Q: The target is peptide methionine sulfoxide reductase from Rhodobacterales.

Target sequence: MTTAELQAFLAAFDALPLGAFTSLADGRKYAVIRQNLAAGKAQKLVARELGGGDYISLNLYRLASGARLKPCEMPAEKVVRFVLDLNVME

Starting nanobody, numbered sequentially along the chain: QWQLVESGGGLVQAGGSLRLSCTASGFTFSLYLMGWYRQTAGNEREWVAFIKRNGNTYYADSVKGRFTISRDNAKNTVYLQMNSLKPEDTAVYYCAAINDRRLGTLHWGQGTPVTVSS

Predicted starting complex, target first:
Amino acid sequence: MTTAELQAFLAAFDALPLGAFTSLADGRKYAVIRQNLAAGKAQKLVARELGGGDYISLNLYRLASGARLKPCEMPAEKVVRFVLDLNVME
Amino acid sequence: QWQLVESGGGLVQAGGSLRLSCTASGFTFSLYLMGWYRQTAGNEREWVAFIKRNGNTYYADSVKGRFTISRDNAKNTVYLQMNSLKPEDTAVYYCAAINDRRLGTLHWGQGTPVTVSS
């Protein structure tokens, strides 16, 4: 993942609600939780497809050297695509 | 062959406006997320603005309210309208196509220089 790609991800990620919300991504609905951890030095996003089997999980660490995206047992492309495609539902 | 070509840069006085264009060829433009970045000498490229496939836009704090990104998929072109320009906006501006299916394969255009005089 290049710095440019990470910056685009962070812009979209930081715009998401904190806490629980629902979303639509690629025509599918998800229950999403975005949490701050470690006094904002780490963040977690987990999403589970409603009525389906898809699952998204990532950690984001904000270090002095920069942000580090850590997908949880899935490719970086999967979590990046989810965040870049999702629309927040009310 | 995959290409991104920026244009529209130049010299402008503070408070002025410029409209940058970036025309793409060699790939299916509508499938890509598009961004504008800028670079000053001796520094890394800084993100400026980003537009999703669905048209949603995001901006760096330093340009919010002054810059507007847009896209025209029929013309394979992304635009950056820059208003209320400041000397701090002086940089070479680059566009990029972000492929979220294959991270790490990003290509850049040649850039278009923007100089804002006080």

A: All structures and outcomes here are computed, so every statement about binding is a prediction.

Q: What does G104K, in the nanobody's CDR3, do?

A: It is predicted to weaken binding greatly. Gly104 hydrogen-bonds through its backbone to target Glu5, and a long side chain may be awkward so close to the helix. The variant cannot be placed reliably, so the starting design remains the template.

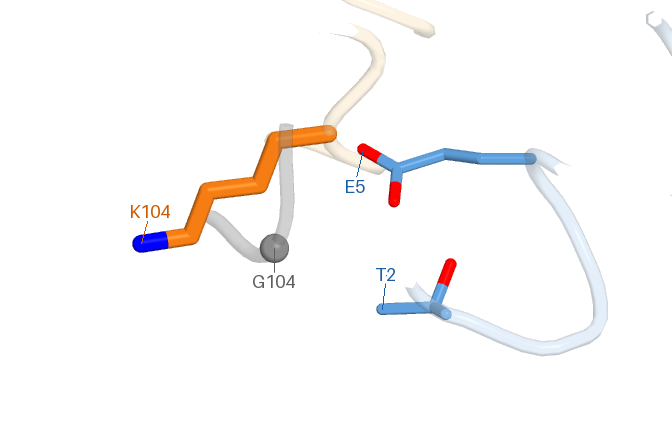
G104K overlaid on the template's pose near target Thr2 and Glu5, with the old residue gray, the new one orange and the target's residues blue. Only one of the repeated predictions is pictured each time, with dashes for its possible hydrogen bonds; a bond that most other predictions lack is treated as absent in the text.

Q: And T105V, next door?

A: This design comes out far behind in the prediction, with no dependable pose. Thr105 only grazes target Glu5, so its contacts do not explain why trading a hydroxyl for a methyl costs so much.

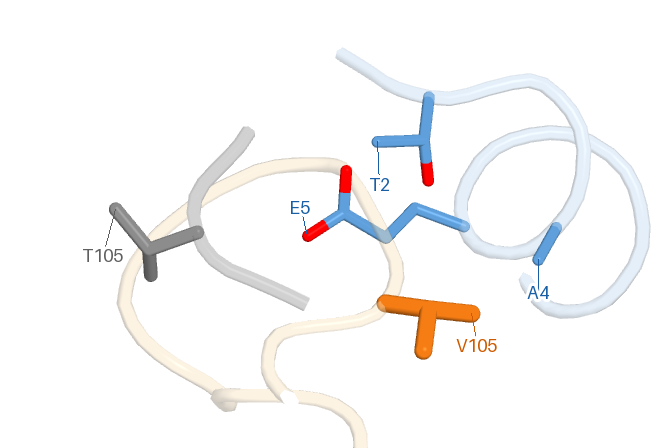
T105V overlaid on the template's pose, with target Thr2, Ala4 and Glu5.

Q: How does L33Q in CDR1 fare?

A: By the model, it is much less likely to bind. Leu33 rests against target Leu84. The glutamine's placement is uncertain, but a polar amide is probably a poor partner for that hydrophobic side chain.

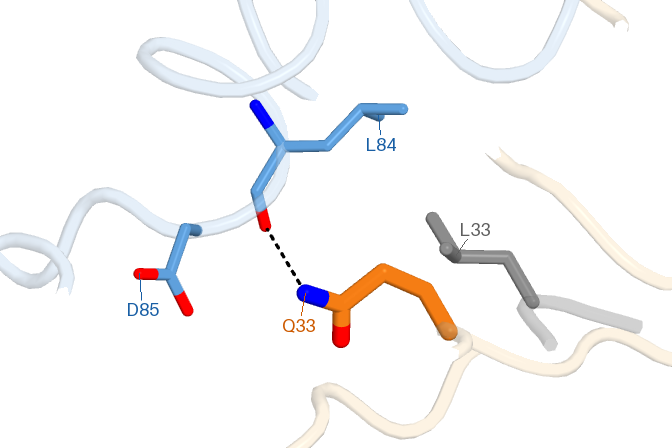
L33Q beside target Leu84 and Asp85.

Q: What about L103K in CDR3?

A: The modelled interaction gets far weaker. Leu103 nestles among target Met1, Glu5, Ala76, Glu77 and Val80, with a backbone hydrogen bond to Glu77. Lysine yields no trustworthy pose despite the nearby glutamates, suggesting that nonpolar packing matters more here than charge.

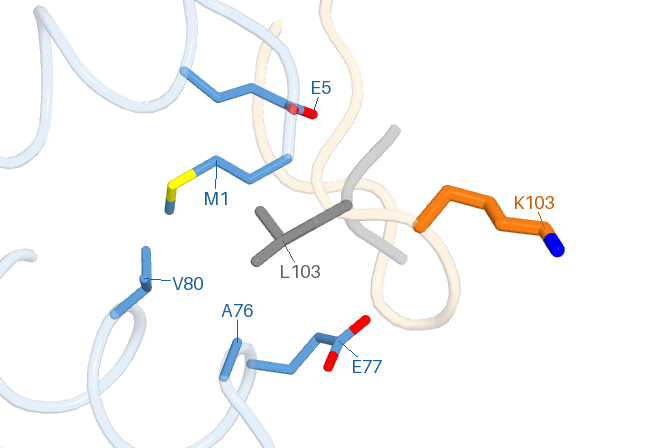
L103K overlaid on the template's pose, with target Met1, Glu5, Glu77 and Val80.

Q: And arginine there, L103R?

A: It too is expected to reduce affinity sharply. No reliable arrangement emerges, and the likely problem is again a long, charged side chain replacing leucine's compact fit against target Val80 and its neighbours.

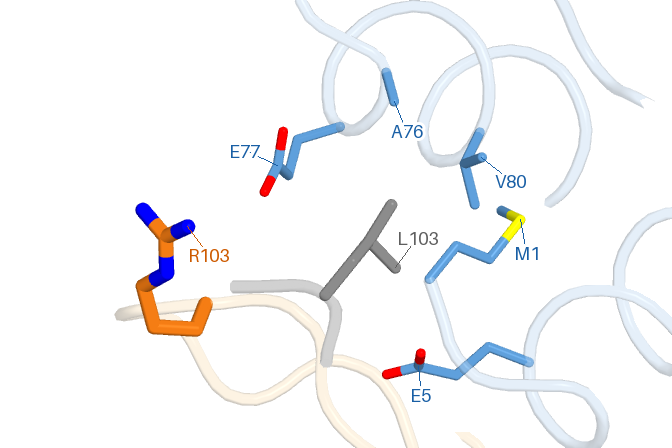
L103R overlaid on the template's pose, with target Glu5, Ala76, Glu77 and Val80.

Q: What happens with F50G in CDR2?

A: Predicted binding weakens drastically. The Phe50 ring covers target Ala8 and Leu84. Glycine presumably leaves a gap over this hydrophobic patch and may loosen the nanobody's strand, though the resulting complex is uncertain.

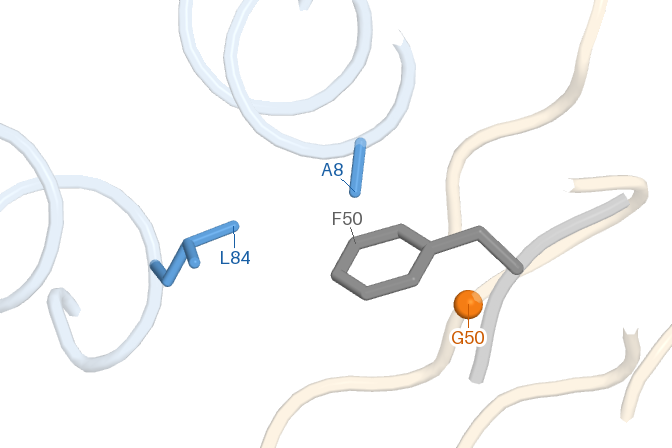
F50G opposite target Ala8 and Leu84.

Q: How about K52D, also in CDR2?

A: The prediction puts it far behind. Lys52 lies against target Leu84 and hydrogen-bonds to the backbone of Leu84 and Leu86. The variant has no convincing pose; aspartate is probably too short for that packing and brings negative charge toward target Asp85.

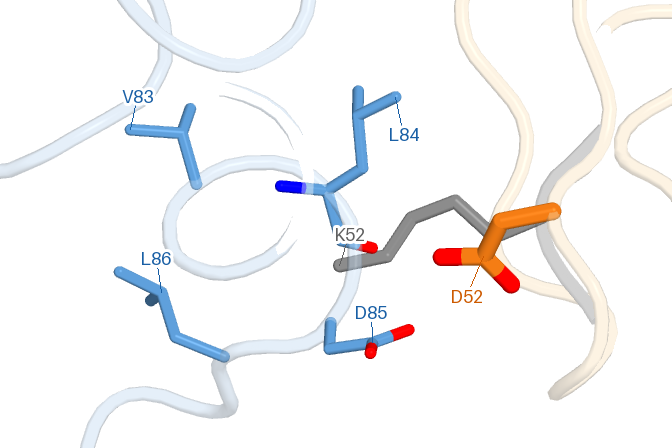
K52D overlaid on the template's pose, with target Val83, Leu84, Asp85 and Leu86.

Q: What does Y58I do, further along CDR2?

A: It is predicted to strengthen binding and becomes the template. Tyr58 spans target Ala11, Ala12 and Ala15, while isoleucine keeps Ala11 and Ala12. A compact aliphatic group may let the nanobody settle better on this alanine-rich helix: its Phe50, Ile98 and Leu106 gain contact with target Gln7, Glu5 and Ala4, respectively. Target Leu84, however, loses its Phe50 contact and its hydrogen bond from Lys52.

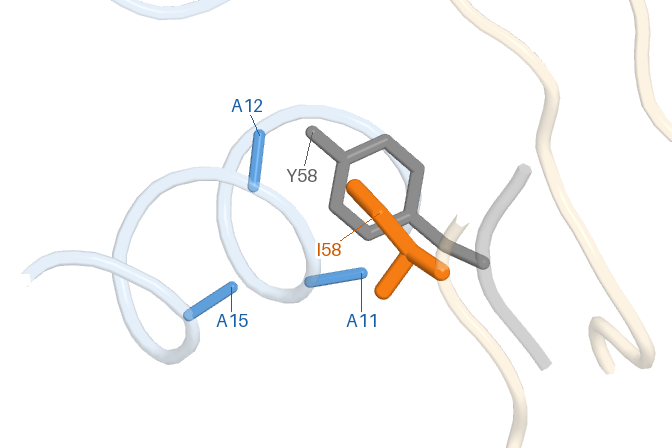
Y58I against target Ala11, Ala12 and Ala15.

Q: And R53W in the same loop?

A: The modelled interaction gets weaker. Arg53 forms a salt bridge with target Asp85, which tryptophan merely brushes, and binder Ile98 loses touch with target Glu5. The missing charge pair is the likeliest cause.

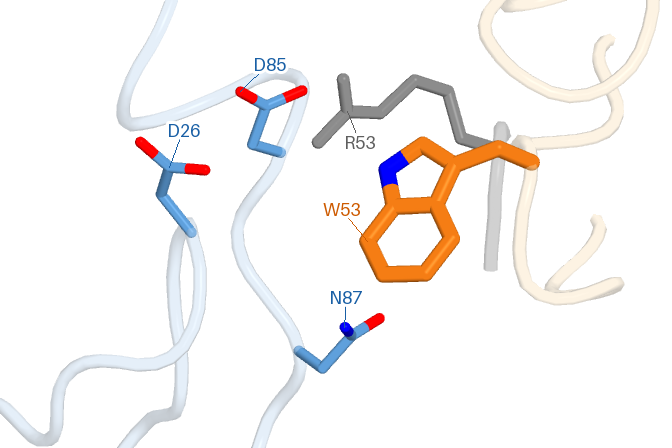
R53W near target Asp26, Asp85 and Asn87.

Q: What comes of K52F?

A: Predicted binding is about the same, so the template keeps Lys52. Phenylalanine gives up hydrogen bonds to the backbone of target Val83 and Leu86, but retains Leu84 and reaches Ala12. Added packing seems to offset the lost bonds, a trade aspartate could hardly offer.

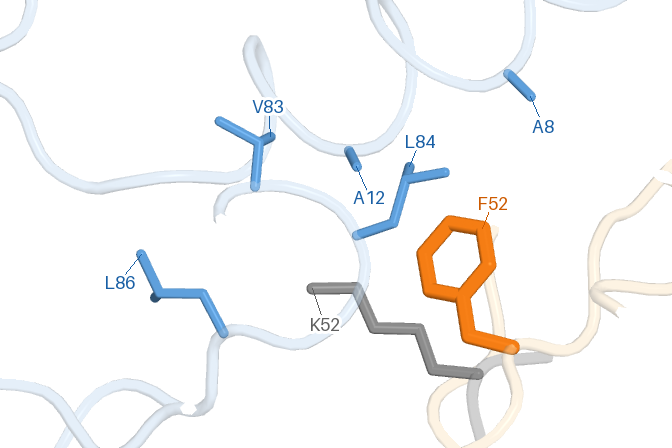
K52F among target Ala12, Val83, Leu84 and Leu86.

Q: Back in CDR3, how does L103H do?

A: It is far less likely to bind, by the model. Leu103 here touches target Met1, Glu5, Glu77 and Val80, whereas the histidine design cannot be positioned with confidence. A flat, polar ring appears to be another poor stand-in for leucine.

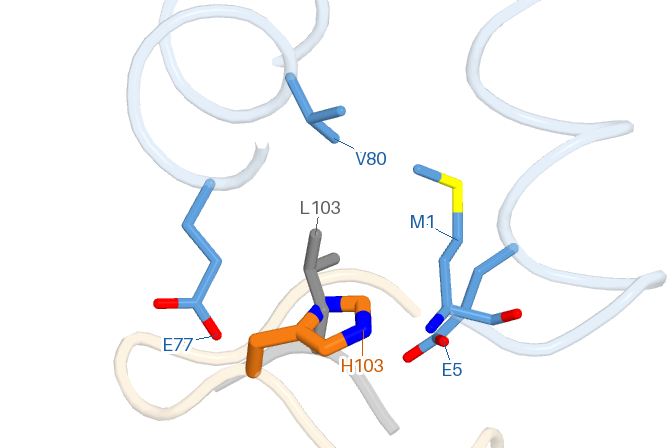
L103H overlaid on the template's pose, with target Met1, Glu5, Glu77 and Val80.

Q: What about the CDR3 substitution D100T?

A: It is expected to enhance affinity, and joins Y58I in the template. Asp100 contacts target Arg81 and Leu84 but sits near the similarly charged Asp85. Threonine keeps the Leu84 contact and hydrogen-bonds to Asp85. Replacing repulsion with a bond plausibly outweighs losing both the Arg81 contact and binder Leu103's backbone bond to target Glu77.

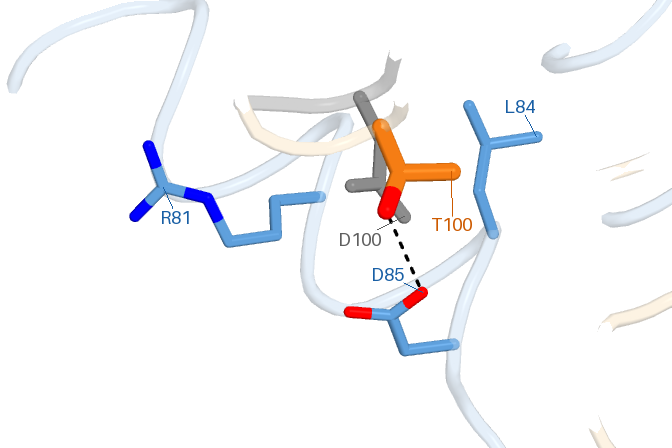
D100T beside target Arg81, Leu84 and Asp85.

Q: How does G104K behave on this template?

A: It comes out behind in the prediction. Lysine preserves glycine's backbone bond to target Glu5 and adds contact with Met1, but binder Asn56 loses its hydrogen bond to target Asn87. Accommodating a side chain here may shift the wider interface.

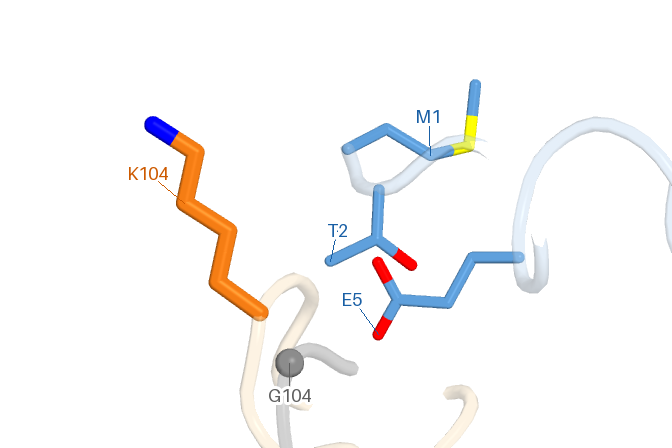
G104K with target Met1, Thr2 and Glu5.

Q: And R101H, also in CDR3?

A: The prediction is essentially level, and Arg101 stays. Its salt bridges to target Asp26 and Asp85 give way to histidine packing against Arg81, while binder Ile58 reaches target Ala15. Either the new contacts compensate or those bridges contribute little.

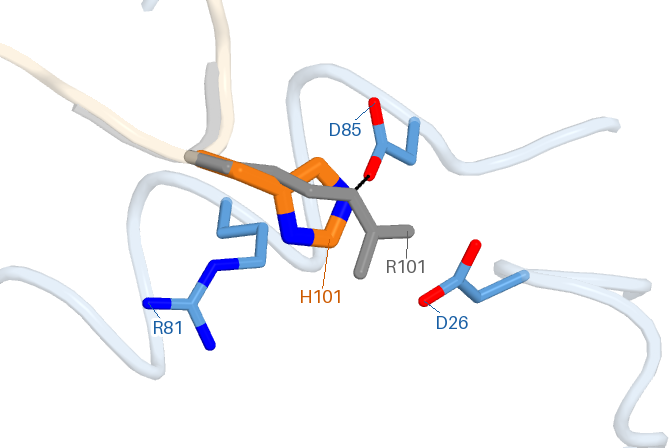
R101H near target Asp26, Arg81 and Asp85.

Q: What does L106F do, late in CDR3?

A: It is predicted to weaken binding. Leucine and phenylalanine both lie against target Ala4 and Glu5, so the contacts leave the difference unexplained.

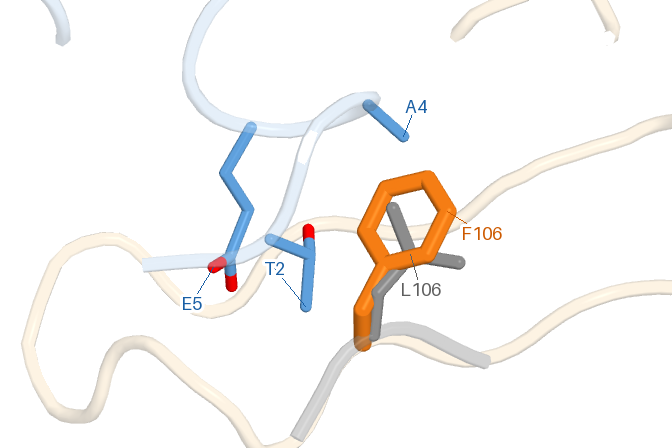
L106F next to target Thr2, Ala4 and Glu5.

Q: How about I98W, early in that loop?

A: The model makes this design less likely to bind. Ile98 touches only target Glu5; tryptophan also hydrogen-bonds to it and reaches Ala8, Val80 and Leu84. Binder Thr105 and Leu106 gain backbone bonds to target Glu5, while binder Leu103 trades Glu5 for Met1. The bulky ring may distort the loop, so more contacts need not mean a better fit.

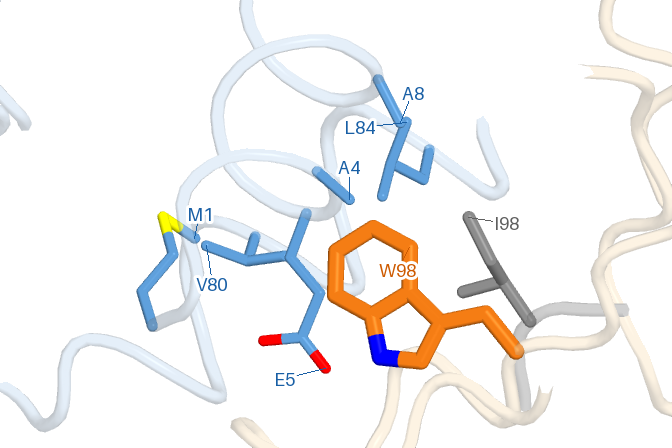
I98W among target Glu5, Ala8, Val80 and Leu84.

Q: What if I58Y restores the tyrosine in CDR2?

A: The modelled interaction gets much weaker. Isoleucine sits on target Ala11 and Ala12, whereas tyrosine moves along to Ala12 and Ala15. Binder Phe50 exchanges target Gln7 for Ala12, and binder Asn56 loses target Asn87. This supports the idea that the smaller residue seats CDR2 better.

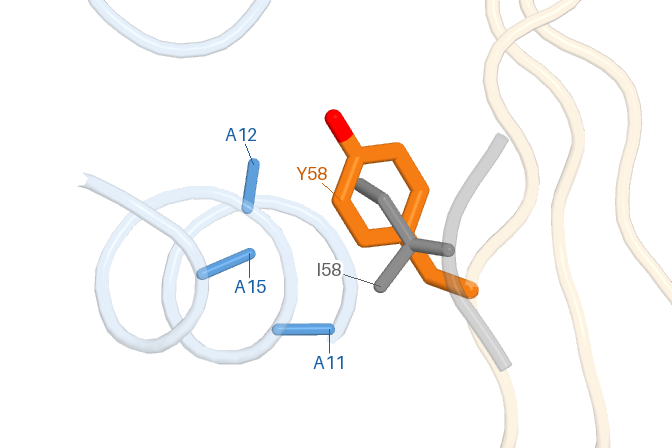
I58Y against target Ala11, Ala12 and Ala15.

Q: And L103R on the current template?

A: It is expected to reduce affinity. Arginine forms a salt bridge with target Glu77 but abandons leucine's packing against Glu5 and Val80, and binder Gly104 loses its bond to target Glu5. The charge pair apparently cannot repay those losses.

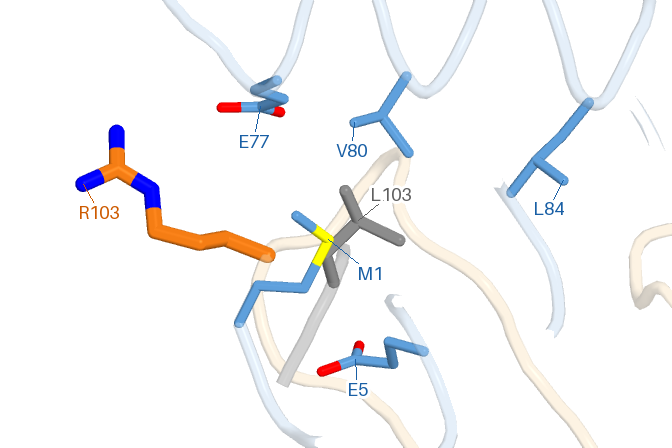
L103R with target Glu5, Glu77, Val80 and Leu84.

Q: Which design ranks highest overall?

A: The one carrying Y58I and D100T, which comes out far ahead of the start in the prediction and has a confidently modelled interface.

Its sequence: QWQLVESGGGLVQAGGSLRLSCTASGFTFSLYLMGWYRQTAGNEREWVAFIKRNGNTIYADSVKGRFTISRDNAKNTVYLQMNSLKPEDTAVYYCAAINTRRLGTLHWGQGTPVTVSS

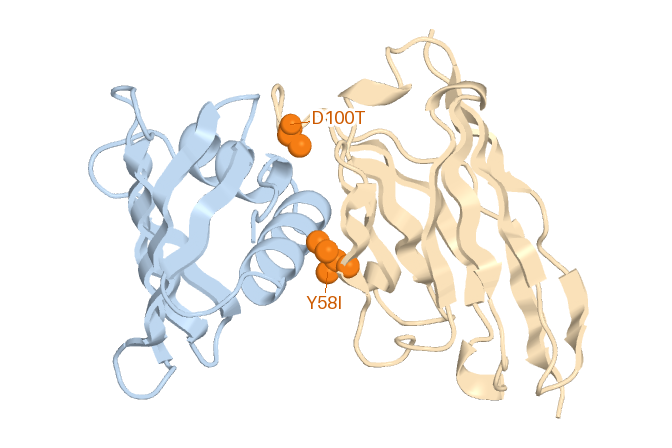
The whole final complex, with the target pale blue, the nanobody pale orange and the Y58I and D100T side chains as orange spheres.

Q: What does this target want from a binder?

A: The predictions favor well-sized hydrophobic side chains on two helical patches. Along target Ala4 to Ala12, the nanobody supplies framework Tyr37, Trp47 and Trp108, an aromatic at Phe50, and aliphatic Ile58, Ile98 and Leu106. On the other patch, binder Leu33 meets target Leu84, and binder Leu103 covers target Glu77 and Val80.

Around target Asp85, they favor a positive partner at binder Arg53 and a neutral hydrogen-bonding one at Thr100. Binder position 52 accepts lysine or phenylalanine, both reaching target Leu84, and position 101 accepts arginine or histidine. Near target Glu5, binder Gly104 and Thr105 are best kept.

The predictions disfavor aspartate at binder positions 52 and 100, polar or charged replacements for Leu33 and Leu103, removal of the Phe50 ring, and large aromatics at 53, 58, 98 and 106.